Side-chain swaps in a minibinder for a bacterial acyl-CoA thioesterase

A proline, set in a run of nonpolar loop residues leading into a beta strand, marked the binding site on the target, a bacterial acyl-CoA thioesterase. A 64-residue minibinder was modelled against this surface. Every effect described here rested on a structure prediction model's assessment of the interface, so structures and outcomes alike were computed rather than measured.

Target sequence: MIQNTLPIRVRYADTDKMGVSYYANYFKWFEAGRTEMLRDTGLPYAEIEKEGVALPVTEAHCKYRKPARYDELIRVISRLKEFPRASLRIDYEVFNETGELIAEGYTMHAFINAAGKPVKPPHIFLETLRRFFSDTSRG

Starting binder sequence: GPSESERLSKKEMKKVVKDNRAKAERLAGNGSKEGIAAAARELFKLLTAALFKKVLAKDRELRQ

Structure prediction before any mutation:
């Protein structure tokens, strides 16, 4: 399993006139979290793109439990729980400063080439991620 | 509590790719590594923006 915890300060531009964050900001914060999670593996998005492969989000889900307010310090936990096959699933939890779960969700990602066609994950991607999963299928 | 789930269908993805194919081809150029990477990045941005547009529409609905 691969995990990252990213602290984010809720900024004024993220909030409505009542000081409550727009719900769509959670997907922006998820993006920041998964970007740093992949960077931690040594294979940031920029390296995947050099293989001519994009990893766009094809499905996004967020359950909102509690509001996030201007100037709160939140923590986004991003998890890649399963070794990727044809697609990639990343799970998220968001906690406030007092440790309360304020949101949770997931994103699904496809591997596509520069022509927009579905492709298998690049070899470098699978090799990089393999050491974070205890796959003993070969014995 | 409230939740939001949005998805791009295969048809929607193909339309975004088709509508932007000329730009992706210009970025890829003669197939250099830098050009191919730029084309992939552009498709990533366009497809993510298409999903996010649906998310923003839903967010406005949830706040009523």

In the starting model, a short binder strand paired with target residues Thr58 to Tyr64. The binder's first helix touched the target's Thr58 and Gly116, while its second ran from the target's Glu49 past that proline, Pro56, to Tyr23. Each design was made from, and compared with, the best one so far, called the template.

Swapping arginine 7 to glutamate gave lower predicted affinity than the template. Arg7, on the binder strand, had rested against the target's Glu59. The variant could not be placed reliably, but repulsion between two neighbouring carboxylates was a likely cause.

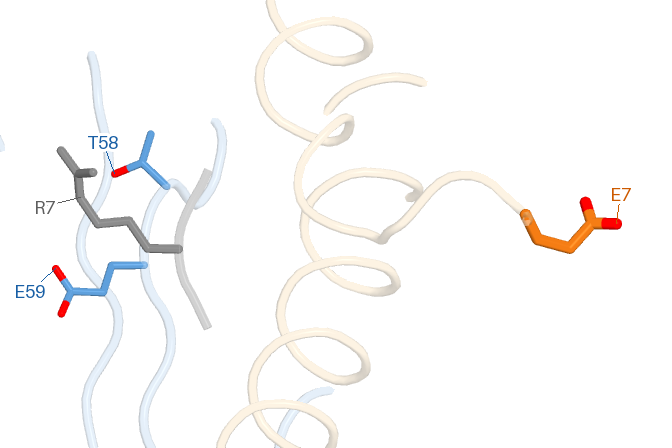
Arginine 7 to glutamate, overlaid on the template's pose near target Thr58 and Glu59, with the old side chain gray, the new one orange and target residues blue. In every panel, a dashed line is a polar contact in that particular model; a bond that most other predictions lack is treated as absent in the text.

Predicted affinity decreased when proline 2 was changed to glutamine. In the binder's opening loop, Pro2 had lain against the target's Tyr23 and Tyr64 and shared a backbone hydrogen bond with the latter. Glutamine's contacts were uncertain, though a flexible, polar chain probably suited those aromatic rings less well than proline did.

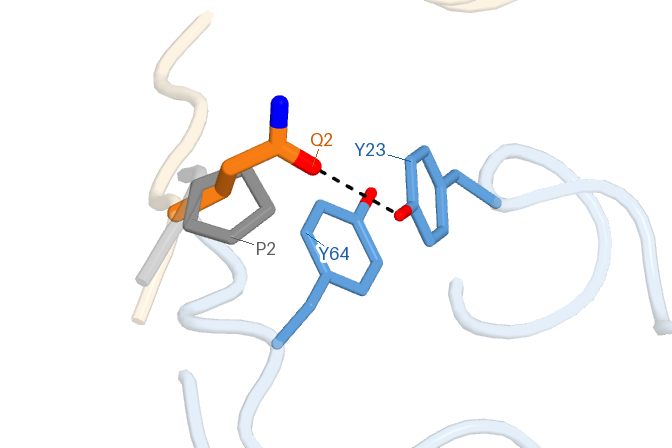
Proline 2 to glutamine, beside target Tyr23 and Tyr64.

As a result of swapping valine 17 to glutamine, modelled affinity was lost. Val17, in the first helix, had covered the target's Gly116. No dependable arrangement emerged for the variant. Glycine lets a partner approach closely, which may have favored the compact, nonpolar valine.

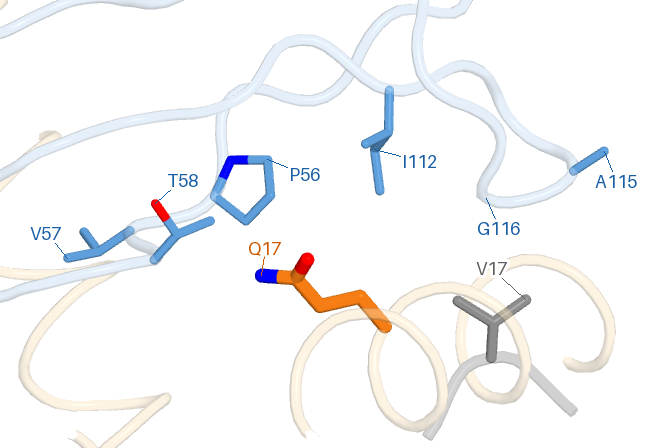
Valine 17 to glutamine, overlaid on the template's pose near target Ile112, Ala115 and Gly116.

Following the swap of phenylalanine 52 to isoleucine, the complex showed impaired binding in the prediction. Phe52 had reached from the second helix to the target's Ala24. Isoleucine's position was unresolved, but since it is also hydrophobic, the ring's reach or flat shape seemed to matter.

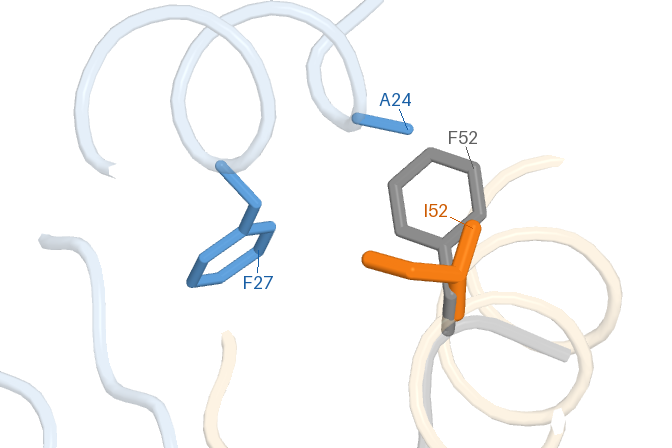
Phenylalanine 52 to isoleucine, with target Ala24 and Phe27.

The design changing phenylalanine 44 to tryptophan had lower computed affinity. Phe44, in the second helix, had sat on the target's Leu55 and Pro56. The larger indole may have fitted this loop poorly, although the model was too uncertain to show how.

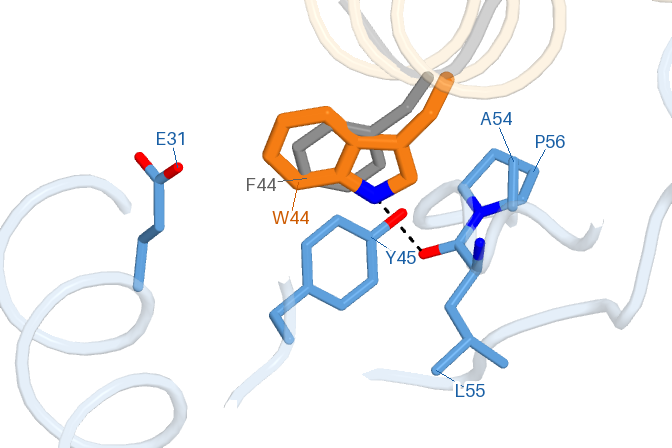
Phenylalanine 44 to tryptophan, near target Tyr45, Leu55 and Pro56.

Predicted affinity was maintained after swapping glutamate 6 to glutamine. Glu6, on the binder strand, had held the target's Ala60 through a backbone hydrogen bond alone. The variant had no trustworthy pose, but the result suggested that simply removing the charge did little.

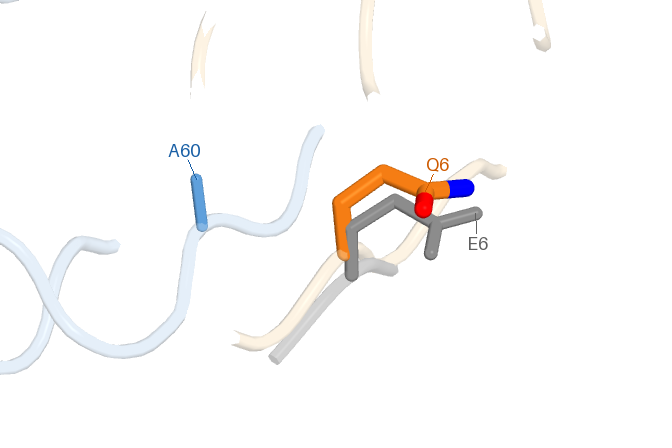
Glutamate 6 to glutamine, opposite target Ala60.

Changing arginine 21 to glutamate cost predicted affinity. Arg21, in the first helix, had only grazed the target's Ala115, and the variant could not be positioned with confidence. The contacts did not explain the loss.

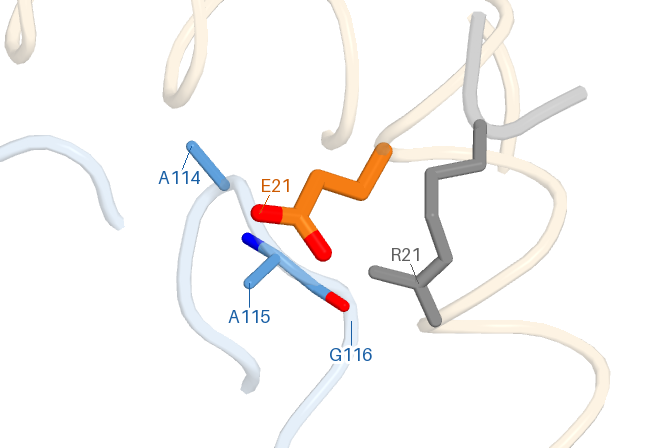
Arginine 21 to glutamate, overlaid on the template's pose by target Ala114, Ala115 and Gly116.

After the swap of alanine 40 to arginine, modelled binding was impaired. Ala40 had occupied a spot where the second helix met the target's Gly52. Arginine's placement remained unclear, but a space suited to a methyl group probably could not hold so long a side chain.

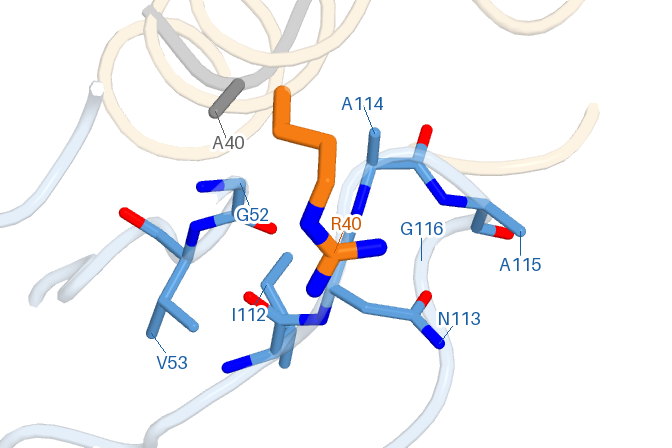
Alanine 40 to arginine, overlaid on the template's pose among target Gly52, Val53 and Ala114.

Swapping arginine 41 to methionine gave lower expected affinity. Arg41, in the second helix, had lain along the target's Glu49 and formed a salt bridge with it. The variant yielded no firm structure, but uncharged methionine could not supply that bridge, a plausible reason for the decline. The starting design was still the template.

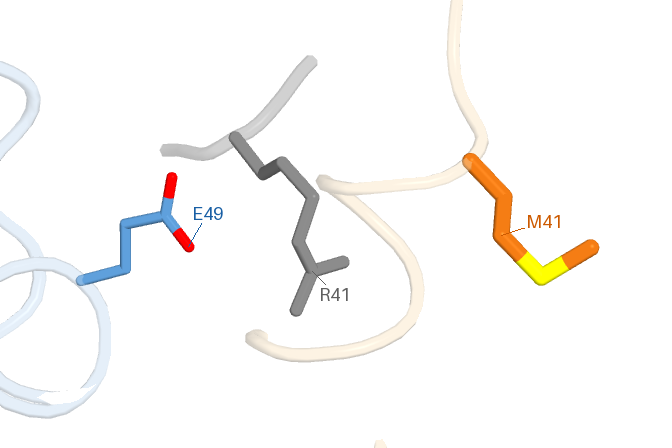
Arginine 41 to methionine, overlaid on the template's pose beside target Glu49.

Predicted affinity increased greatly on changing glutamate 6 to valine. Val6 kept the backbone hydrogen bond to the target's Ala60 and now also packed against that residue. Elsewhere, the binder's Phe44 gained contact with the target's Tyr45 and Ala54, while its Arg63 lost a hydrogen bond to the backbone of target Ser21. Because neutral glutamine had not helped, charge removal was an insufficient explanation. Valine branches at its beta carbon and favors an extended backbone, so it probably steadied the strand for pairing. This design became the template.

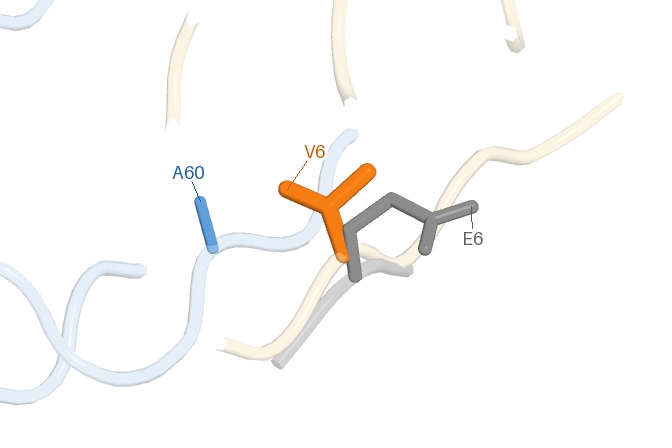
Glutamate 6 to valine, opposite target Ala60.

As a result of swapping alanine 37 to lysine, computed affinity was lost. Ala37, in the second helix, had just brushed the target's Glu49 and Lys50, whereas lysine pressed against both without forming a salt bridge. Bringing a positive charge close to Lys50 may have outweighed the added contact, and alanine was retained.

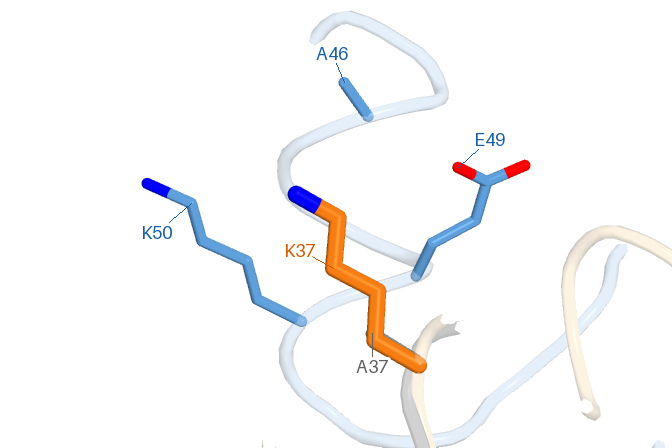
Alanine 37 to lysine, with target Ala46, Glu49 and Lys50.

Following the swap of phenylalanine 44 to arginine, predicted binding was essentially unchanged. Arginine kept the ring's contacts with the target's Tyr45 and Leu55, gave up Ala54 and Pro56, and formed a salt bridge with Glu49. The binder's Ala37 and Ala40 also settled against target Lys50 and Glu49, respectively. The new interactions apparently offset the lost packing, a balance tryptophan had not achieved in the earlier template. Phe44 stayed.

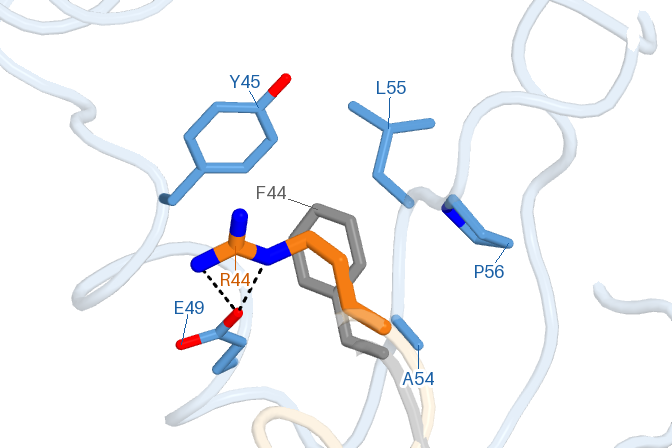
Phenylalanine 44 to arginine, near target Tyr45, Glu49, Leu55 and Pro56.

The design changing leucine 43 to valine had similar modelled affinity. Leu43, in the second helix, had touched the target's Ile112 and Ala114. The shorter valine reached only Ala114, and the binder's Met13 also parted from Ile112. Those contacts seemed dispensable, but the swap offered no advantage and was not kept.

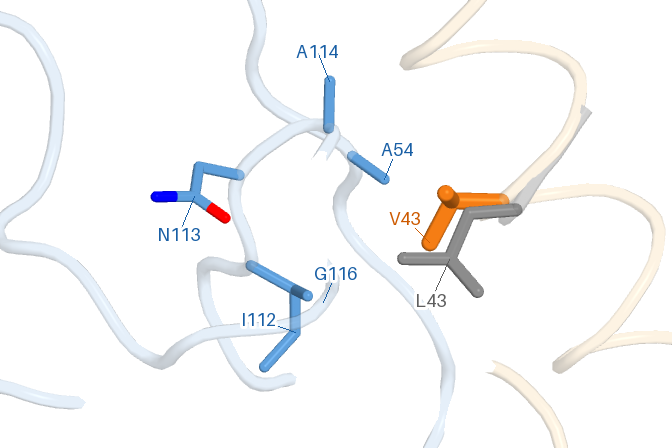
Leucine 43 to valine, near target Ala54, Ile112 and Ala114.

Expected affinity was maintained after swapping isoleucine 36 to asparagine. Ile36, in the second helix, had only skimmed the target's Gly52 and Ala114. Asparagine rested on Ala114, and the binder's Asp59 gained a hydrogen bond to the backbone of target Ala24. This marginal position appeared to tolerate a polar group, and the template stood.

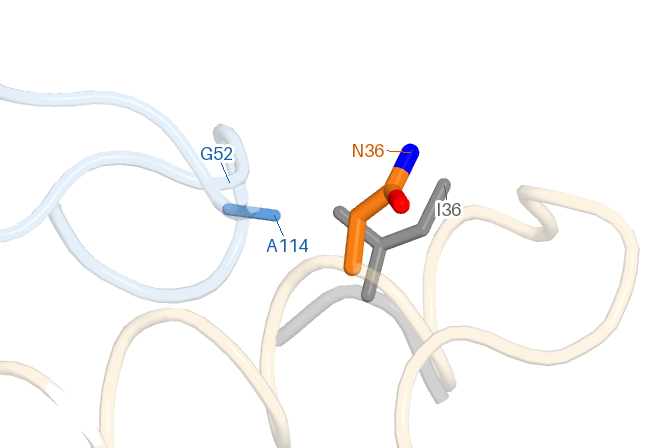
Isoleucine 36 to asparagine, with target Gly52 and Ala114.

On changing leucine 62 to lysine, predicted affinity was neither gained nor lost. Near the end of the second helix, both side chains lay against the target's Tyr23, with lysine's methylene groups presumably standing in for leucine. The binder's Glu4 lost its hydrogen bond to target Tyr64 at no evident cost. The swap was not carried forward.

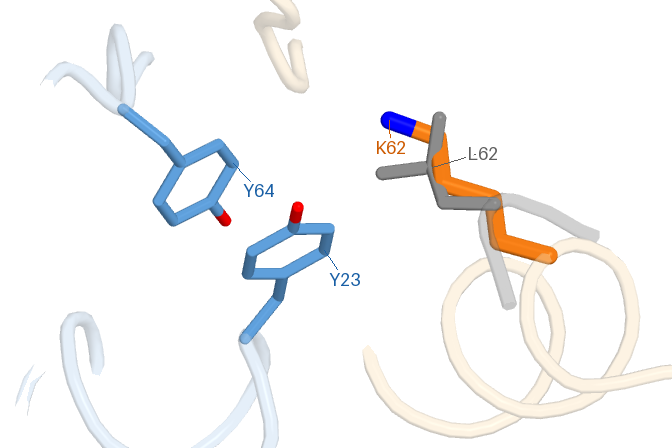
Leucine 62 to lysine, beside target Tyr23 and Tyr64.

After the swap of lysine 58 to alanine, computed binding was about the same. Neither residue at this second-helix position made lasting contact with the target. The binder's Val6 ceased to pack against target Ala60, hinting that valine's benefit lay more in strand shape than in that contact. The template kept Lys58.

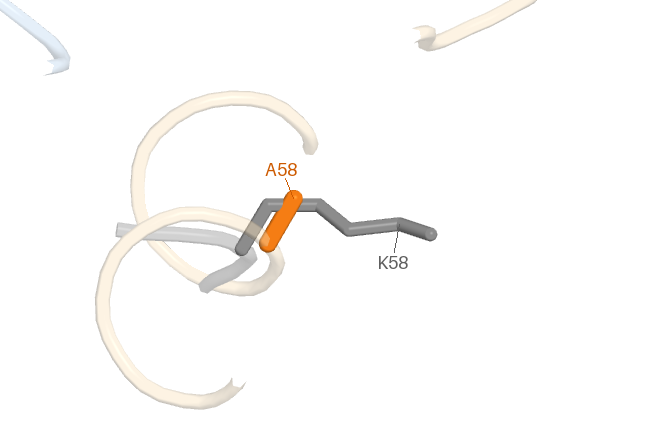
Lysine 58 to alanine, with no target residue near enough to be drawn.

Swapping glutamate 4 to leucine gave higher predicted affinity than the template. Like Glu4, leucine reached from the binder strand to the target's Phe27 and Tyr64 and shared a backbone hydrogen bond with Cys62. Hydrogen bonds to target His61 and Tyr64 disappeared, as did contact between the binder's Met13 and target Ile112. A nonpolar side chain probably suited the two aromatic rings better than a carboxylate, which is costly to withdraw from water. The swap was kept.

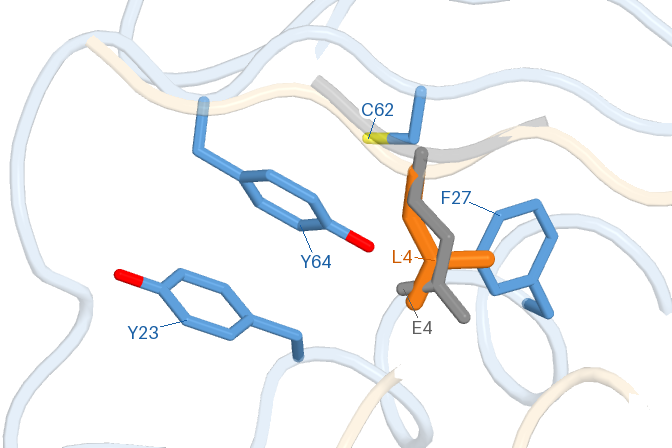
Glutamate 4 to leucine, among target Tyr23, Phe27, Cys62 and Tyr64.

The best design overall combined glutamate 6 to valine with glutamate 4 to leucine. It was predicted to bind far better than the starting design, and its interface was modelled with confidence.

Final binder sequence: GPSLSVRLSKKEMKKVVKDNRAKAERLAGNGSKEGIAAAARELFKLLTAALFKKVLAKDRELRQ

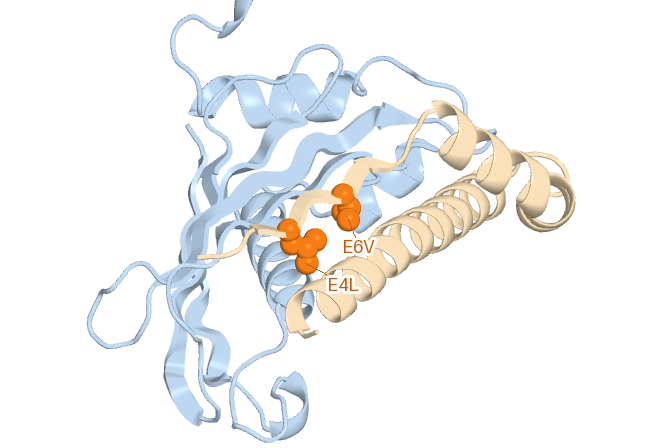
The whole final complex, with the target pale blue, the binder pale orange and the side chains that differ from the start as orange spheres.

Taken together, the predictions favored a binder strand paired with the target's Thr58 to Tyr64, carrying beta-branched valine at position 6 and nonpolar leucine at position 4, against target Phe27 and Tyr64. They favored arginines at binder positions 7 and 41, opposite the target's Glu59 and Glu49, and nonpolar packing from Pro2 on the target's tyrosines, Val17 on its Gly116 and Phe52 on its Ala24. Binder position 44 accepted either phenylalanine over target Pro56 or arginine bridging to target Glu49, while positions 36, 43, 58 and 62 each tolerated the one alternative tried.

The predictions disfavored long, positive side chains in place of the binder's Ala37 and Ala40, glutamate at 7 or 21, glutamine at 2 or 17, methionine at 41, tryptophan at 44 and isoleucine at 52. Except at position 37, these penalties came from variants with uncertain poses, so the preferences were clearer than their structural causes.